A minibinder for a Phyllobacterium DUF995 protein

The target, a DUF995 domain-containing protein from Phyllobacterium: MAQDASWPTVTEEDLRKAITGTTLTGEVKAEPPFNFSEFLASDGKSRGKMIECCKPEQVVTKGMSYAGEWTLEKDSLCLTYEGEEQKICWRLQVKGDRFRMVDHQFGRVGEGQIRPGNPDNL

The starting binder, a 64-residue minibinder: DMDLKPVLKDLRRFVKKAVKEKGRDKEAVKKMAIKDYKKVYGEEPNGVVLFFIDRNIDYVLRNQ

The site lay across several target strands, where Phe34, Met50, Met64 and Tyr81 offered a hydrophobic surface, bordered by an acidic loop running from Glu82 to Gln86. The binder met it with helices 1 and 3, while its N-terminus made backbone hydrogen bonds to the target's Gly63 and Ser65. All structures and binding outcomes here were computed, not measured. Each mutant was compared with its parent, the best design up to that point.

The first substitution, F52V, replaced a helix 3 ring that lay against the target's Met50 and Tyr81. Predicted affinity was severely compromised. No reliable pose emerged, which suggests that valine was too short to fill this hydrophobic spot.

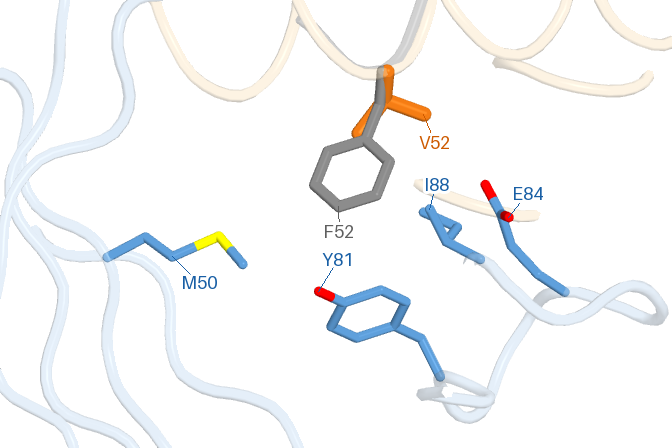
F52V laid onto the parent's pose near target Met50, Tyr81, Glu84 and Ile88, with the old side chain gray, the new one orange and target residues blue. Each close-up shows one of several predicted models, with close polar atoms joined by dashes; the text goes by what most predictions agree on, which may be fewer bonds.

K5Y changed a helix 1 lysine that rested on the target's Glu82. This mutant was predicted to be a worse binder than the parent. The tyrosine touched target Glu82 and Gly83, but binder Asn56 lost its hydrogen bond to target Glu84. Removing a positive charge beside an acidic loop was the likely cost.

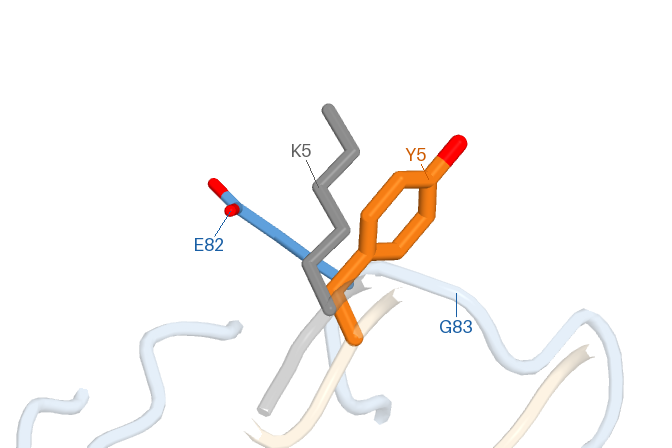
K5Y beside target Glu82 and Gly83.

G47A added a methyl group in helix 3, where glycine had offered only a backbone hydrogen bond to the target's Glu52. Predicted binding improved, and this became the parent. Alanine kept the bond and nestled against target Pro32, Phe34 and Glu52, probably filling a small gap while also steadying the helix.

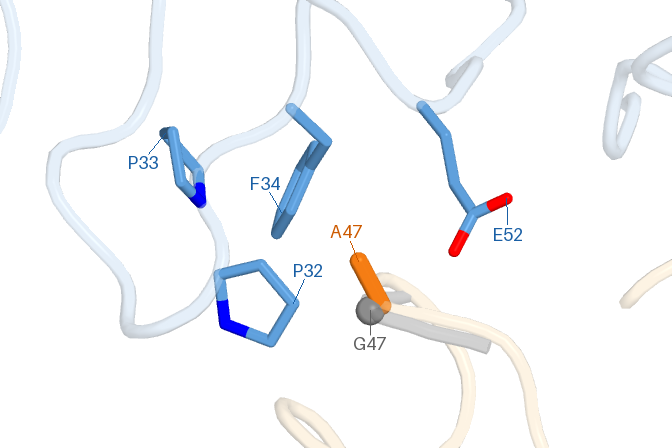
G47A with target Pro32, Pro33, Phe34 and Glu52.

L4F, V48I and L50M came together. Binder Leu4 had touched target Met64 and Tyr66, Val48 had sat on target Phe34, Met50 and Met64, and Leu50 had only grazed target Pro32. In the model, this form gripped far less tightly. The new phenylalanine reached target Met50 and the isoleucine target Ile51, but binder Val7 came off target Met64. The added bulk may have crowded an already snug patch.

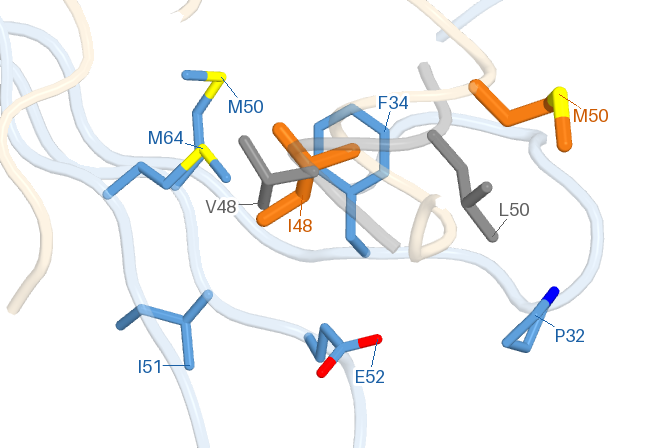
V48I and L50M near target Pro32, Phe34, Met50, Ile51 and Met64.

D3V, K5E and K9E altered an aspartate that brushed target Ser65 and lysines lying on target Glu82 and Gly83. Computed affinity was compromised. The valine remained marginal, while the binder's new Glu5 sat close to the target's Glu82, so charge repulsion was a plausible cause.

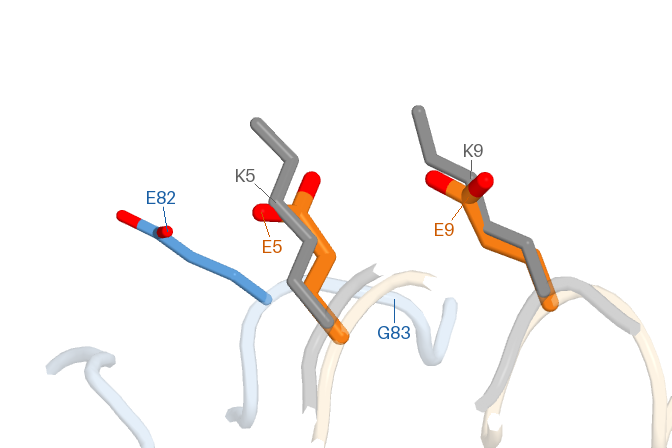
K5E and K9E beside target Glu82 and Gly83.

A47K, V48I and R55M replaced the alanine against target Pro32, Phe34 and Glu52, the valine on the hydrophobic patch, and an arginine on target Ile88. The mutant was predicted to bind worse than the parent. Isoleucine again reached target Ile51 and methionine stayed on Ile88, but lysine lost the contact with Phe34, perhaps being too long for the alanine's niche.

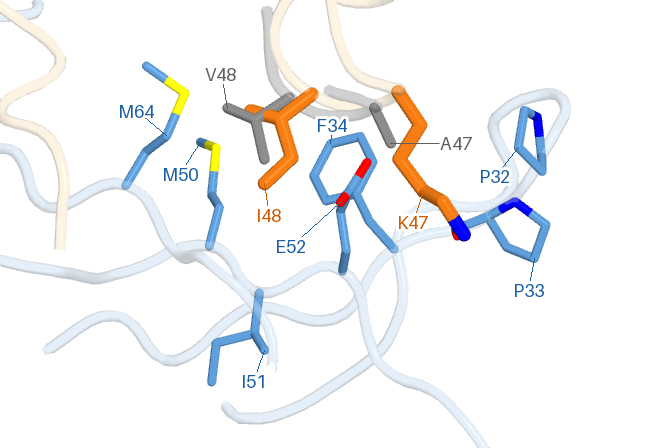
V48I and A47K among target Pro32, Phe34, Met50, Ile51, Glu52 and Met64.

R55Q, N56K and D58A all fell in helix 3. The arginine had touched target Ile88, the asparagine had barely reached target Glu84, and the aspartate had no steady partner. Modelled binding improved, and all three were carried forward. Binder Gln55 made a backbone hydrogen bond with target Gln86 and lay against Ile88 and Phe106, binder Lys56 formed a salt bridge with target Glu84, and binder Ala58 settled on target Gln105 and Phe106. Better charge pairing and closer packing could both have helped, but their shares could not be separated.

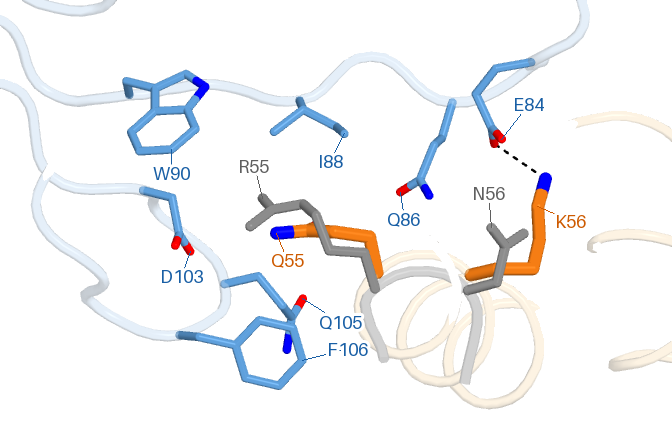
R55Q and N56K near target Glu84, Gln86, Ile88 and Phe106.

A18G, K26V and K35E changed binder residues with no steady hold on the target. This form was predicted to grip about as tightly as the parent, which was retained. The replacements made no lasting contacts either, consistent with tolerant positions outside the interface.

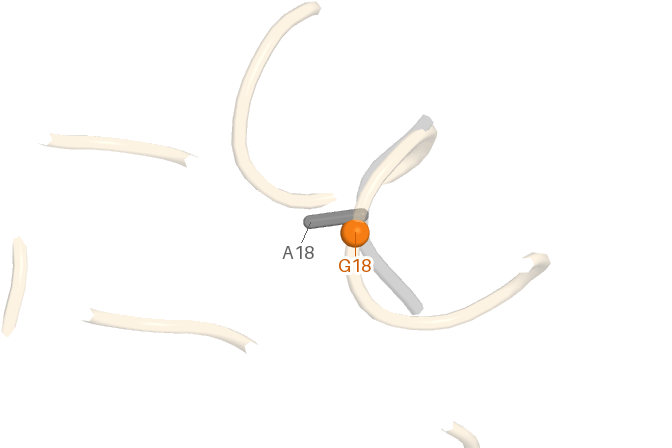
A18G, with no target residue close enough to be drawn.

D1T, L8Y and R62F came next. Binder Asp1 had made a salt bridge with target Lys49 and hydrogen bonds to Gly63 and Ser65, Leu8 had lain on target Tyr81 and Gly83, and Arg62 had hydrogen-bonded to target Gln105. Predicted affinity fell sharply. Threonine kept none of those polar links, phenylalanine found no partner, and tyrosine spread along the acidic loop. Losing polar anchors at both ends of the binder probably outweighed the extra packing.

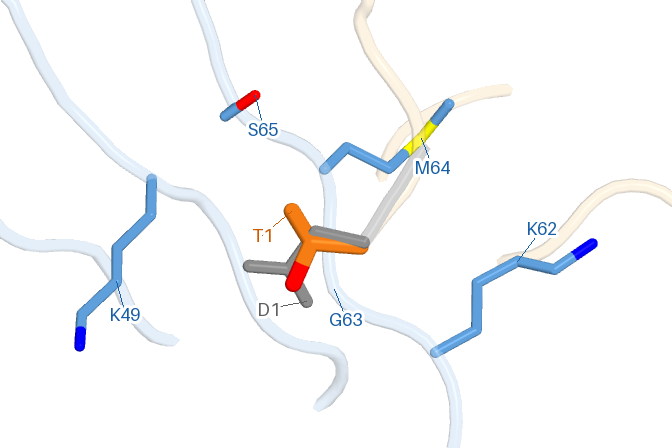
D1T near target Lys49, Gly63, Met64 and Ser65.

L4F, V7L and L50Q replaced the leucine on target Met64 and Tyr66, a valine also on Met64, and the leucine skimming target Pro32. This was a far worse binder than the parent in the prediction. Binder Phe4 reached target Met50 and Tyr81 but lacked the backbone bond to Ser65, and binder Leu8 and Lys9 left target Gly83. The larger side chains may have pushed helix 1 out of position.

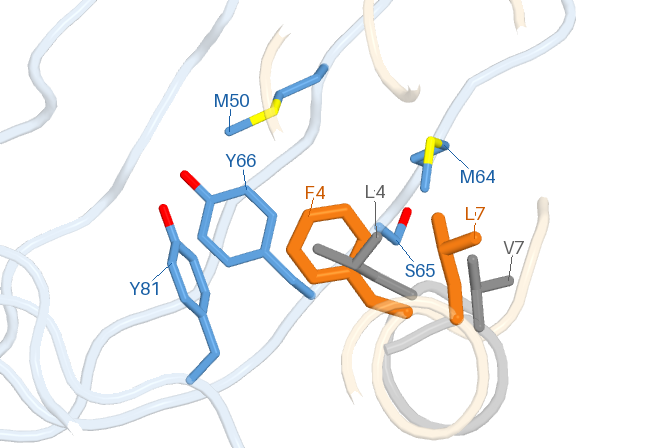
L4F and V7L against target Met50, Met64, Ser65, Tyr66 and Tyr81.

D3E, F51W and A58E changed the aspartate near target Ser65, a phenylalanine on target Phe34, Trp90 and Arg108, and the alanine on target Gln105 and Phe106. Computed binding worsened. Tryptophan gained target Val28 and Ala30 but gave up Arg108, and binder Glu58 kept only target Phe106. Either could have disturbed the seating of helix 3.

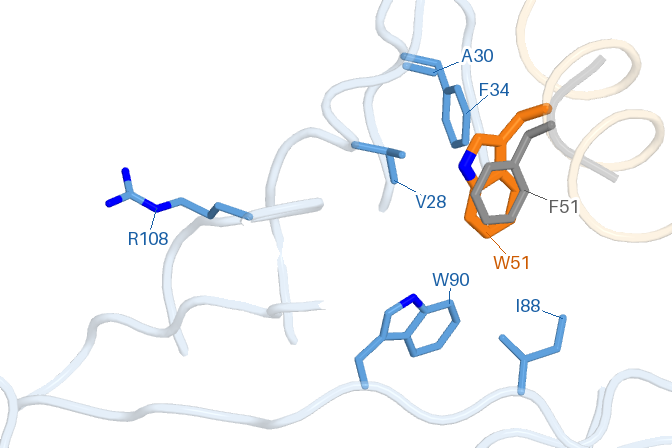
F51W among target Val28, Ala30, Phe34, Trp90 and Arg108.

L8V, F51M and A58L replaced the leucine on target Tyr81 and Gly83 along with that same phenylalanine and alanine. This form had a much looser predicted grip. The pose shifted, putting binder Val8 on target Ala30 and binder Leu58 on target Met64, while the methionine lost target Phe34. The reshaped face apparently no longer fitted its original seat.

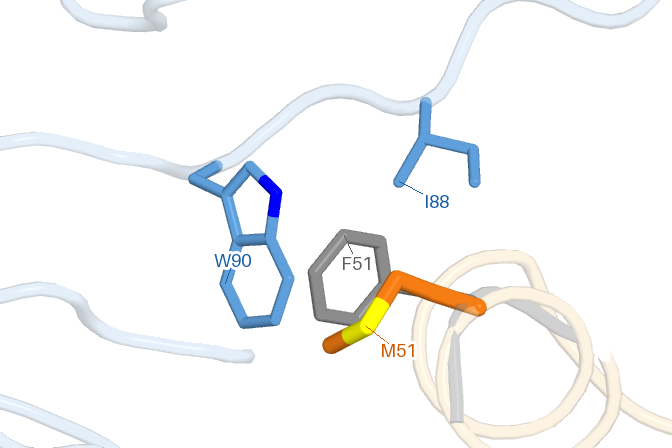
F51M near target Ile88 and Trp90, with the parent laid onto the new pose.

A47N, K56N and A58V altered the alanine by target Pro32, Phe34 and Glu52, the lysine paired with target Glu84, and the alanine on target Gln105 and Phe106. Modelled affinity was compromised. Binder Asn47 traded target Glu52 for a hydrogen bond to the Pro33 backbone, and the valine kept alanine's partners. The salt bridge to Glu84 became a neutral hydrogen bond, a likely part of the loss.

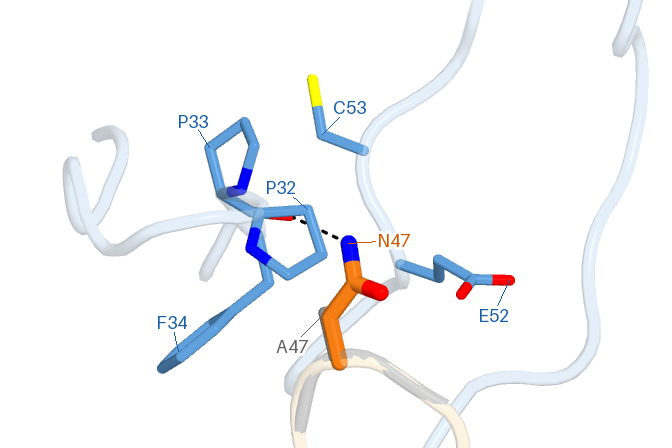
A47N with target Pro32, Pro33, Phe34 and Glu52.

L4F, L8V and R12Q changed the two helix 1 leucines, on target Met64 and Tyr66 and on Tyr81 and Gly83, and an arginine paired with target Glu85. The mutant was predicted to bind far worse than the parent. Valine lost Tyr81, glutamine held nothing steadily, and phenylalanine again extended to target Met50. Every mutant containing L4F fared badly, which made it suspect, although it was never tested alone.

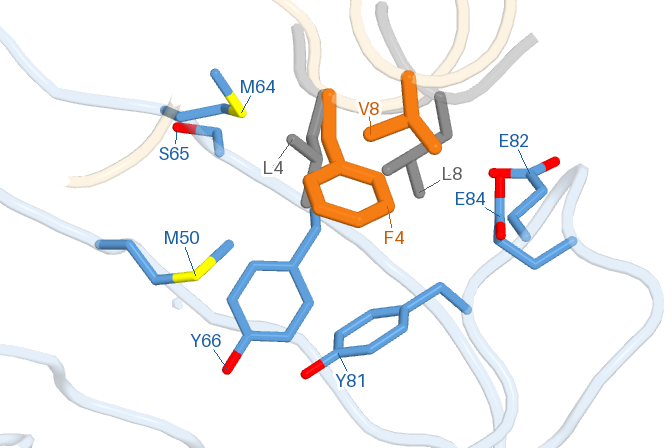
L4F and L8V near target Met50, Met64, Tyr66, Tyr81 and Glu84.

K5L, F51M and K56Y replaced the lysines facing target Glu82 and Glu84 and the ring on target Phe34, Trp90 and Arg108. Predicted binding worsened greatly. Leucine still touched Glu82, tyrosine offered Glu84 a hydrogen bond in place of the salt bridge, and methionine missed Trp90. Losing positive charge and aromatic packing together was probably too much.

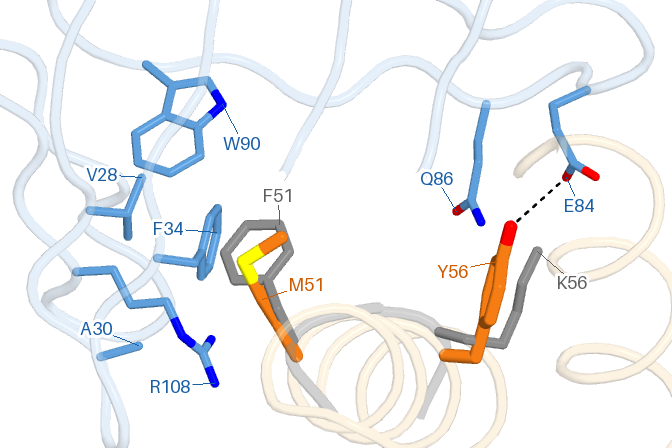
F51M and K56Y with target Phe34, Glu84, Gln86, Trp90 and Arg108.

K5E, V49K and F52A changed the lysine at target Glu82, a valine on target Met64, and the ring on target Met50, Tyr81 and Ile88. The computed grip was far weaker, with no trustworthy pose. Given the F52V result, removing the ring may have sufficed, though the new charges also looked ill suited to their neighbours.

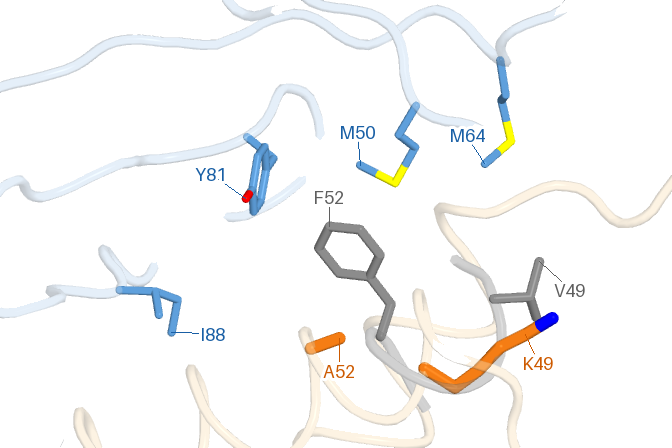
F52A and V49K near target Met50, Met64, Tyr81 and Ile88.

K35R exchanged a helix 2 lysine that had no steady target contact. Predicted affinity was essentially conserved, and the parent stayed. The arginine found no partner either, as might be expected of a conservative change outside the interface.

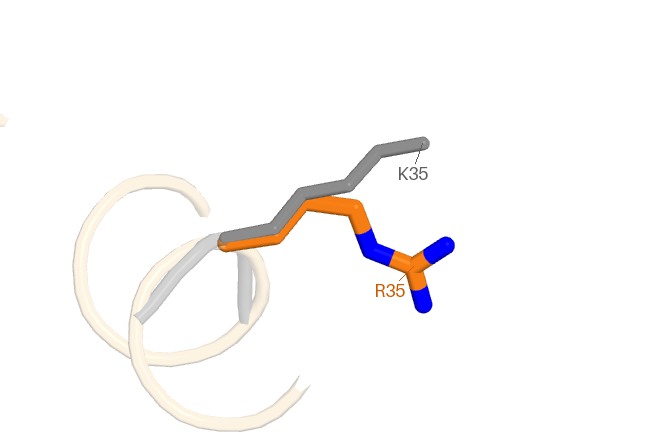
K35R, with no target residue near enough to be drawn.

K5R, K26V and V29I changed the lysine on target Glu82 and two helix 2 residues outside the interface. This mutant was predicted to be a better binder than the parent, and replaced it. Binder Arg5 formed a salt bridge with target Glu82, binder Arg12 switched from target Glu85 to Glu84, and binder Lys56 gained a hydrogen bond to target Gln86. Neither helix 2 replacement touched the target, so K5R was the likeliest contributor, though it was not isolated.

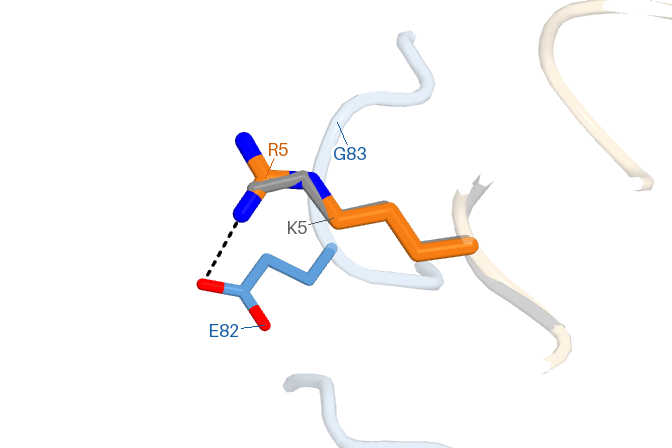
K5R beside target Glu82 and Gly83.

That mutant was the best design overall, carrying K5R, K26V, V29I, G47A, R55Q, N56K and D58A. Its modelled interface was confident, and its predicted binding was far better than at the start.

The final sequence: DMDLRPVLKDLRRFVKKAVKEKGRDVEAIKKMAIKDYKKVYGEEPNAVVLFFIDQKIAYVLRNQ

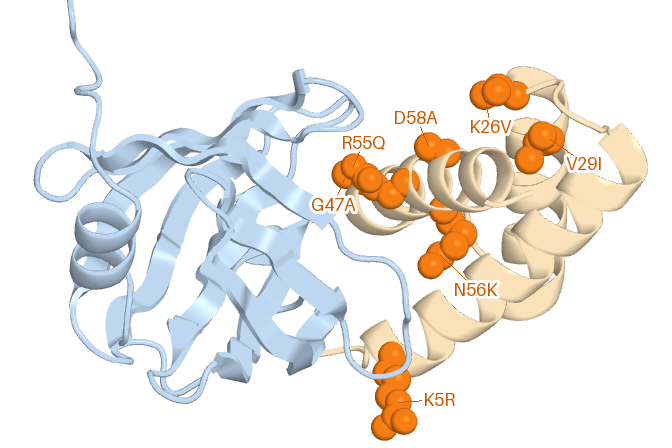
The final complex, with the target pale blue, the binder pale orange and side chains that differ from the start as orange spheres.

For this target, the predictions favored a closely fitted hydrophobic centre: binder Phe52 on target Met50, Tyr81 and Ile88, binder Phe51 on target Phe34 and Trp90, and the binder's moderately sized Leu4, Val7, Leu8, Val48 and Val49 around them. Alanine suited binder positions 47 and 58, and glutamine suited 55. The target's acidic loop was best met by positive side chains at binder positions 5, 12 and 56, and the best design kept binder Asp1 paired with target Lys49 and the N-terminal backbone bonded to target Gly63 and Ser65. The predictions argued against shrinking Phe52 or giving up the positive charge at position 5 and, less directly because substitutions came in groups, against replacing Phe51 or adding bulk at 4, 48 and 58 or beyond alanine at 47. Extra contacts alone were no guarantee of better predicted binding.